Mutating a minibinder against Salmonella superoxide dismutase

The target was superoxide dismutase [Cu-Zn] 2 from Salmonella typhimurium: ASEKVEMNLVTAQGVGQSIGTVVIDETEGGLKFTPHLKALPPGEHGFHIHANGSCQPAIKDGKAVAAEAAGGHLDPQNTGKHEGPEGQGHLGDLPVLVVNNDGIASEPVTAPRLKSLDEVKDKALMIHVGGDNMSDQPKPLGGGGMRYACGVIK

The starting design was a helical minibinder of 63 residues: QRRLSIIEVGHLIANGADDEEIDKALKDLLKKYSKKEIIKKAKEYYSEKVVKELKKRIKKILK

Backbone model:
Amino acid sequence: ASEKVEMNLVTAQGVGQSIGTVVIDETEGGLKFTPHLKALPPGEHGFHIHANGSCQPAIKDGKAVAAEAAGGHLDPQNTGKHEGPEGQGHLGDLPVLVVNNDGIASEPVTAPRLKSLDEVKDKALMIHVGGDNMSDQPKPLGGGGMRYACGVIK
Amino acid sequence: QRRLSIIEVGHLIANGADDEEIDKALKDLLKKYSKKEIIKKAKEYYSEKVVKELKKRIKKILK
Repeated sequence: ASEKVEMNLVTAQGVGQSIGTVVIDETEGGLKFTPHLKALPPGEHGFHIHANGSCQPAIKDGKAVAAEAAGGHLDPQNTGKHEGPEGQGHLGDLPVLVVNNDGIASEPVTAPRLKSLDEVKDKALMIHVGGDNMSDQPKPLGGGGMRYACGVIK
Repeated sequence: QRRLSIIEVGHLIANGADDEEIDKALKDLLKKYSKKEIIKKAKEYYSEKVVKELKKRIKKILK
């Protein structure tokens, strides 16, 4: 089974321009995420499934925050921990998204703890400005920071 | 050290990052790219309002 997710830039003002797609395939090793993306800063980016299927901003601490309606990382077991795709934390924590020097992401990653598209249906796929050290130290949630691009998984 | 992206500064402006963060990133970009190049790329991805703010900040830095 396969699902194509449209990814859009997100800001405090709303959902912006498309930067391409991510195709999600069910495989024996887990869900495989194949990006076809442009307009990203080069390097590694935090890449996560978020709990709610919305990319809209919402108010947090009195301030509009990009894609805040998506909520936190998908965590059905309520672990409360950010431990990467093979750890014991958030189920939605994926391998990092790799972006080349031309701002293109095309290298697939596989999340071994996610087995079925049903587990991610009606959730949000998120790319963060920063990277992901797969730990809550020194910064929470791997240090990804602000939300850069988002798509709803249908 | 990852390469600075022109699009990244537009994203900082659009999300209301503080002035020091925006200005530092923009100063670093101006070491690599001309004003013309930065504005051209920003127009592809961001609103006229963001582009206008970017032009204003570049003018102040280059003054």

The site on the target included the strands and turn running from L9 to I19, the strand residue Y148, and nearby loops carrying A39, L40, P41, D102, V129 and M146. Every structure and every effect on binding described here came from computation, and none was measured in an experiment. Each set of mutations was made on the working design, meaning the best one so far. At first this was the starting sequence, which could not be placed reliably on the target.

The first design carried E8R/A14N in binder helix 1, reversing a charge and enlarging a small side chain. Neither original residue had contacts that could be assigned. Predicted binding remained just as poor, and the mutations were dropped.

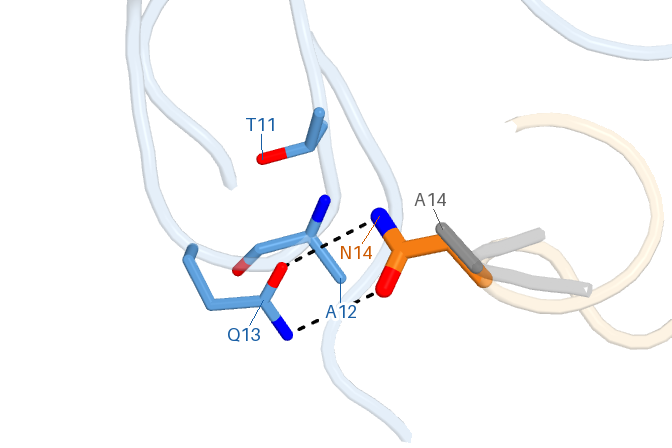
Binder mutation A14N is shown near target T11, A12 and Q13, with the old binder laid onto the new pose, the old side chain gray, the new one orange and target residues blue. These views use one predicted model apiece and draw its polar contacts as dashes; the discussion ignores those that don't recur across predictions.

R2I/R3W/I7V/N15T replaced two arginines in the binder's opening loop with hydrophobic residues and altered two positions in helix 1. It was predicted to leave binding equally poor, and the binder's position stayed uncertain.

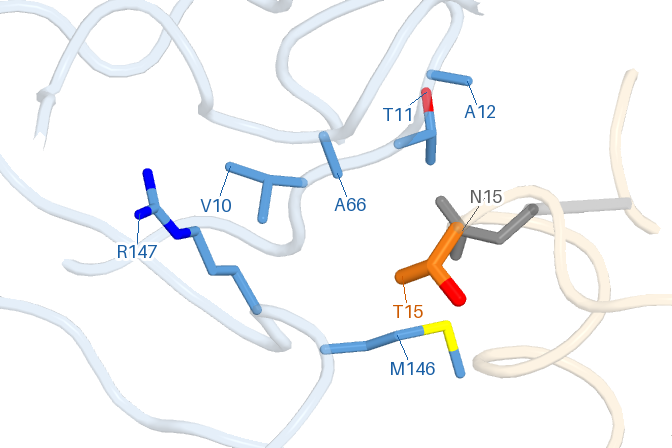
Binder mutation N15T is shown with target V10, T11, A12, A66, M146 and R147.

A14S/N15R put a hydroxyl and a long, positively charged side chain at the end of binder helix 1. No improvement in binding was predicted, and no dependable contacts emerged.

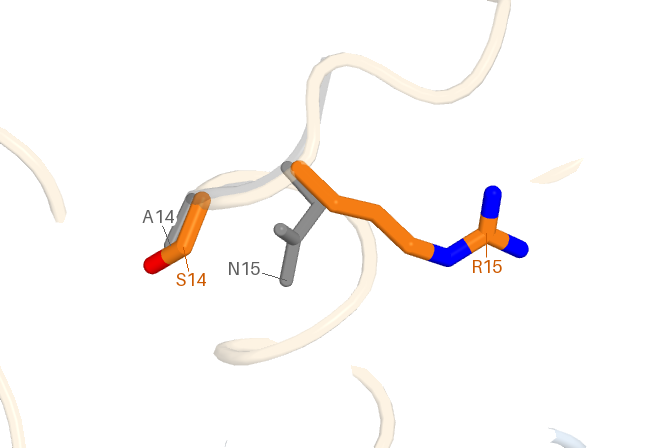
Binder mutations A14S and N15R are shown with the old binder laid onto the new pose and no target residue near enough to draw.

R2Y/R3L/S5W/N15T added aromatic and aliphatic surface near the binder's N terminus and again placed threonine at position 15. Predicted binding was as poor as before. Extra hydrophobic surface was not enough to define a docking position.

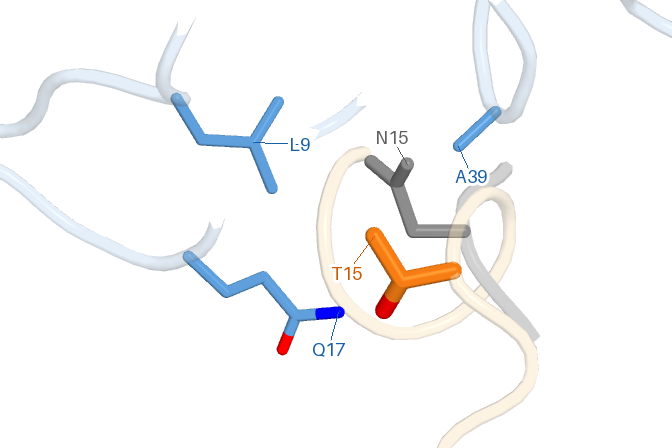
Binder mutation N15T is shown near target L9, Q17 and A39, with the old binder laid onto the new pose.

H11Y/A14F/N15Q/A17P enlarged three side chains in binder helix 1 and put proline in the following loop. The set was predicted neither to boost nor to diminish binding, and the complex remained ill defined.

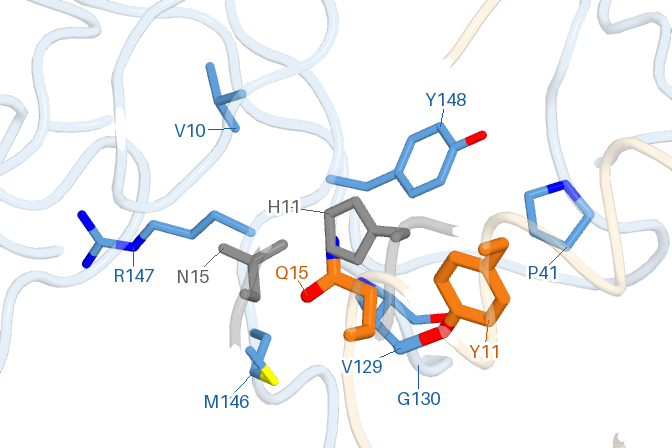
Binder mutations H11Y and N15Q are shown with target residues including V10, P41, V129, M146 and Y148.

E8L/H11F exchanged two polar binder residues, about one helical turn apart, for hydrophobic ones. Binding was predicted to stay about the same, again without a trustworthy placement.

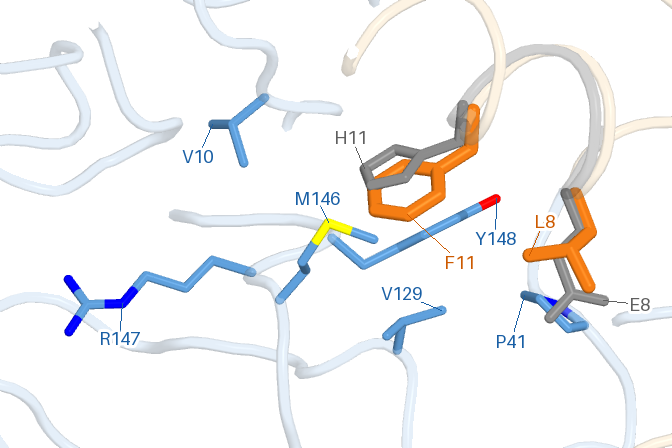
Binder mutations E8L and H11F are shown with target V10, P41, V129, M146, R147 and Y148.

S5T/L12I/G16S/A17P introduced beta-branched residues into binder helix 1 and less flexible ones into the next loop. Predicted binding stayed poor, with no reliable contacts to interpret. The starting sequence was still the working design.

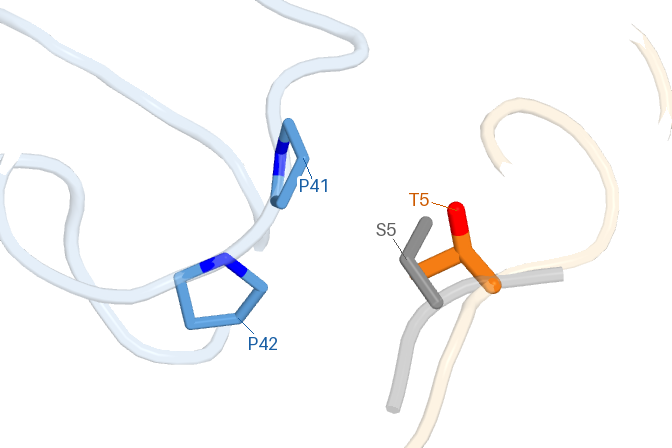
Binder mutation S5T is shown with target P41 and P42.

L4I/A14G reshaped one side chain in binder helix 1 and removed another, neither of which had an assignable partner. The pair was predicted to improve binding, and this became the working design. The binder now took up a defined position, in which its G14 grazed target T11, A12 and Q13 while its I4 made no consistent contact. Glycine may have let the helix approach this turn more closely than alanine, asparagine, serine or phenylalanine allowed, although the two mutations were not tested separately.

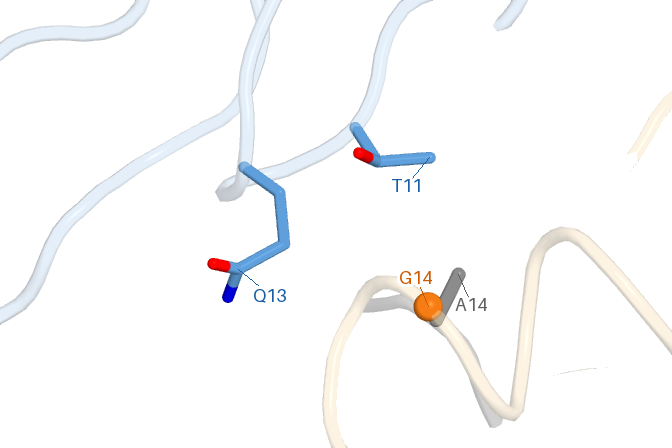
Binder mutation A14G is shown with target T11 and Q13.

E8F/K32Q changed binder E8, which rested against target P41, and K32 in helix 2, which had no regular partner. Predicted binding hardly moved, so the mutations were not kept. The new F8 lay against target V129. Binder R2 gained packing and a hydrogen bond to the backbone of target N101, while binder H11 met target M146 but lost its hydrogen bond to the backbone of target V10. These gains and losses may have cancelled.

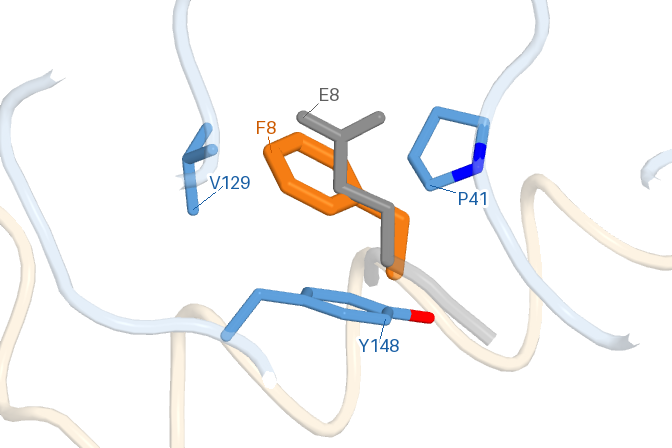
Binder mutation E8F is shown with target P41, V129 and Y148.

H11F/E53D replaced a binder histidine that hydrogen-bonded to the backbone of target V10 and R147 and leaned on Y148. Binder E53, in helix 4, made no lasting contact. Binding was predicted to be essentially unchanged, and the working design stood. Binder F11 sat against target V129, M146 and Y148, and binder I4 reached target L40, P41 and P42. The added nonpolar packing perhaps only repaid the lost hydrogen bonds.

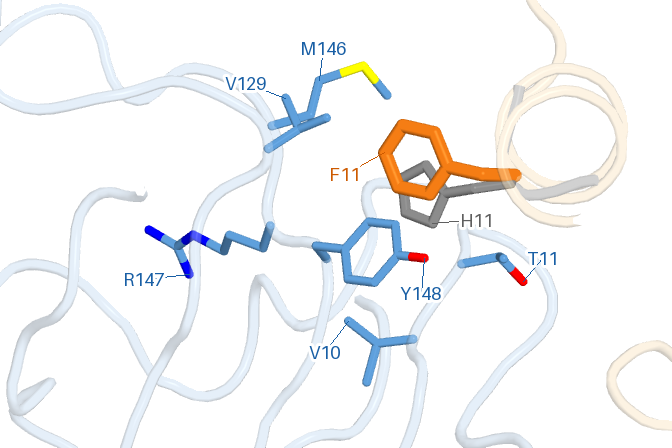
Binder mutation H11F is shown with target V10, T11, V129, M146, R147 and Y148.

R2I/N15T altered two hydrogen-bonding residues. Binder R2 bonded to the backbone of target V129, and binder N15 bonded to the backbone of target A12 while touching T11. The mutations were predicted to impair binding and were discarded. The binder no longer had a reliable position, which suggested that one or both polar side chains had helped to locate it. Isoleucine has no side-chain hydrogen bond donor, and threonine has a shorter reach than asparagine.

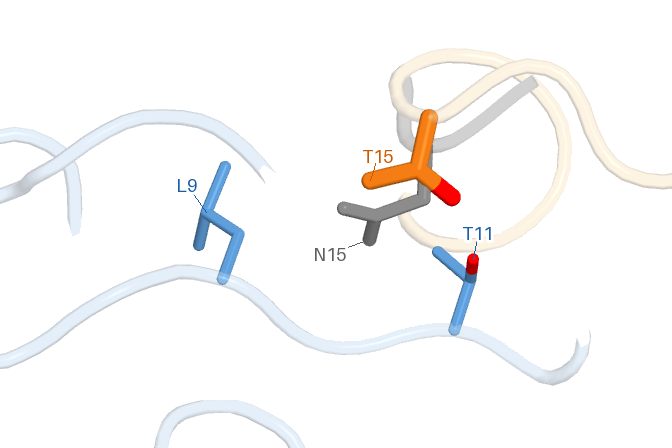
Binder mutation N15T is shown near target L9 and T11, with the old binder laid onto the new pose.

E8F/V9A/H11F/A42V replaced binder E8, which touched target P41, and binder H11, which engaged target V10, R147 and Y148. Binder V9 and A42 had no steady partners on the target. This combination was predicted to boost binding greatly and became the working design.

Binder F8 now covered target P41, V129 and Y148, and binder F11 covered target V129, M146 and Y148. Farther along the binder, Y45 gained a hydrogen bond between its backbone and that of target Q17, and Y46 settled against target T11. Neither phenylalanine had helped in the designs that carried only one, so the rings may have worked together as a continuous nonpolar surface. However, binder A9 and V42, though still without steady target contacts, could have contributed by adjusting how the helices packed.

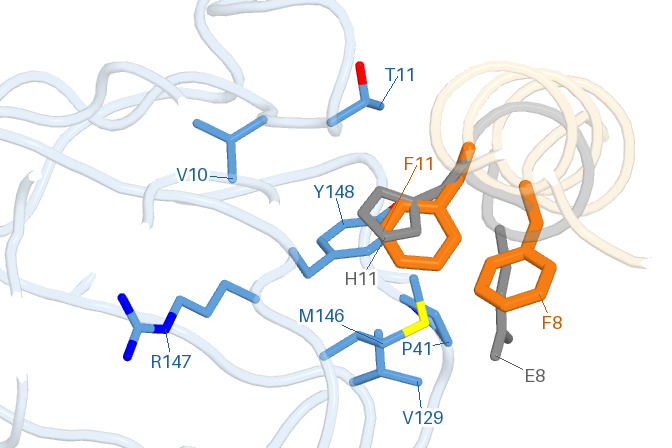
Binder mutations E8F and H11F are shown with target residues including P41, V129, M146 and Y148.

Q1N/Y45F shortened binder Q1, which lay against target D102, and removed the hydroxyl of binder Y45, which contacted target L9, I19 and A39 besides its backbone bond to Q17. The design was predicted to diminish binding and was set aside. Binder N1 formed a backbone-to-backbone hydrogen bond with target D102, and binder I4 picked up target P41. F45 kept the tyrosine's packing partners and added target K38, but the bond to Q17 disappeared. Because that bond had not involved the hydroxyl, its loss suggested a shift in the binder's seating, which either mutation could have caused.

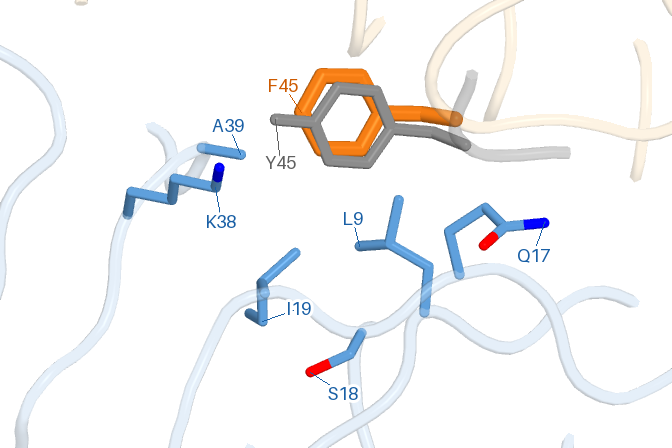
Binder mutation Y45F is shown with target L9, Q17, S18, I19, K38 and A39.

Q1D/G14H placed an acid at the binder position touching target D102 and gave a side chain to binder G14, whose backbone by now hydrogen-bonded to that of target A12. The pair was predicted to impair binding severely and was not carried forward. Binder D1 made a backbone bond with target D102, while H14 packed against and hydrogen-bonded to target T11 and Q13 in place of the bond to A12.

Although binder I4 and F11 also gained contacts, binder F8 lost target Y148, N15 lost its packing on target T11, and Y45 lost its bond to target Q17. The histidine plausibly wedged the helix away from the turn, consistent with a preference for glycine there. Repulsion between binder D1 and target D102 may also have played a part.

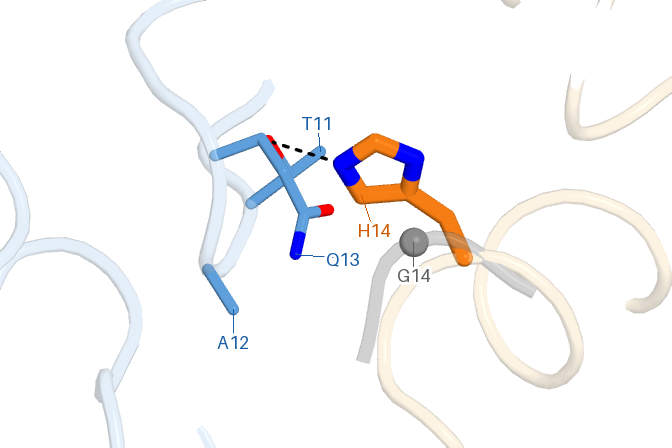
Binder mutation G14H is shown with target T11, A12 and Q13.

E44H/S47Q changed binder E44 in helix 3, which only brushed target Q17, and S47 in the following loop, which only brushed target Q13. The mutations were predicted to improve binding, and both were kept. H44 remained in marginal contact with target Q17, whereas Q47 lay along target Q13 and G14 and hydrogen-bonded to the backbone of target G14 and V15. Glutamine's longer reach to this exposed backbone offered a likely explanation, though removing the negative charge at position 44 could also have mattered.

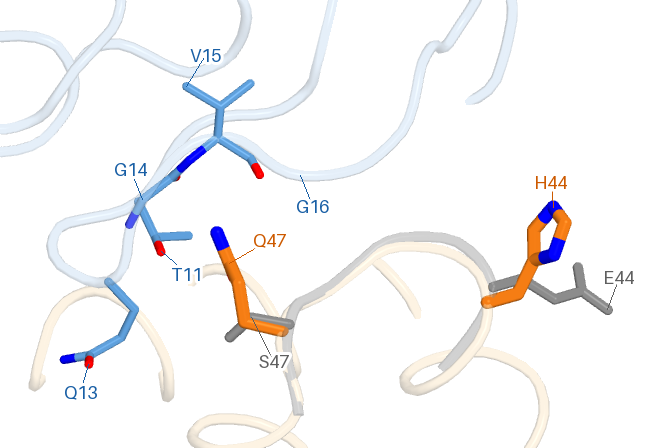
Binder mutations E44H and S47Q are shown with target T11, Q13, G14, V15 and G16.

The best design overall therefore carried L4I/E8F/V9A/H11F/A14G/A42V/E44H/S47Q. It was predicted to bind far better than the start, with moderate confidence in the modelled interface. Its sequence was: QRRISIIFAGFLIGNGADDEEIDKALKDLLKKYSKKEIIKKVKHYYQEKVVKELKKRIKKILK

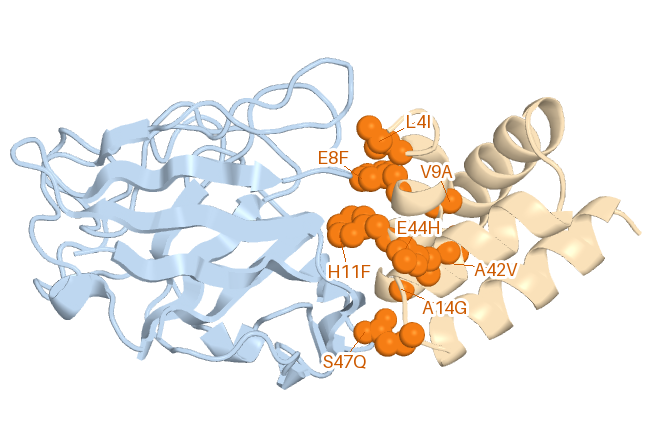
The whole final complex is shown with the target pale blue, the binder pale orange and the side chains that differ from the start as orange spheres.

Against this target, the predictions favored a nonpolar face on binder helix 1. Phenylalanines at positions 8 and 11 together covered target P41, V129, M146 and Y148, while isoleucines at 4 and 7 met the loop around target A39. At the end of that helix, the favored residues were glycine at 14, leaving room for the target's turn, and asparagine at 15, bonding to the backbone of target A12. A second contact region used binder tyrosines 45 and 46 against target L9, T11, I19 and A39, with a long polar side chain at 47 reaching the backbone of target G14 and V15.

The predictions disfavored designs that put bulk at binder position 14, replaced R2 and N15 together, or lost the backbone bond between binder Y45 and target Q17, although each of those designs carried more than one mutation. They rewarded adjoining aromatic packing supported by hydrogen bonds to the target's backbone, and gave no advantage to designs that merely traded those bonds for other contacts.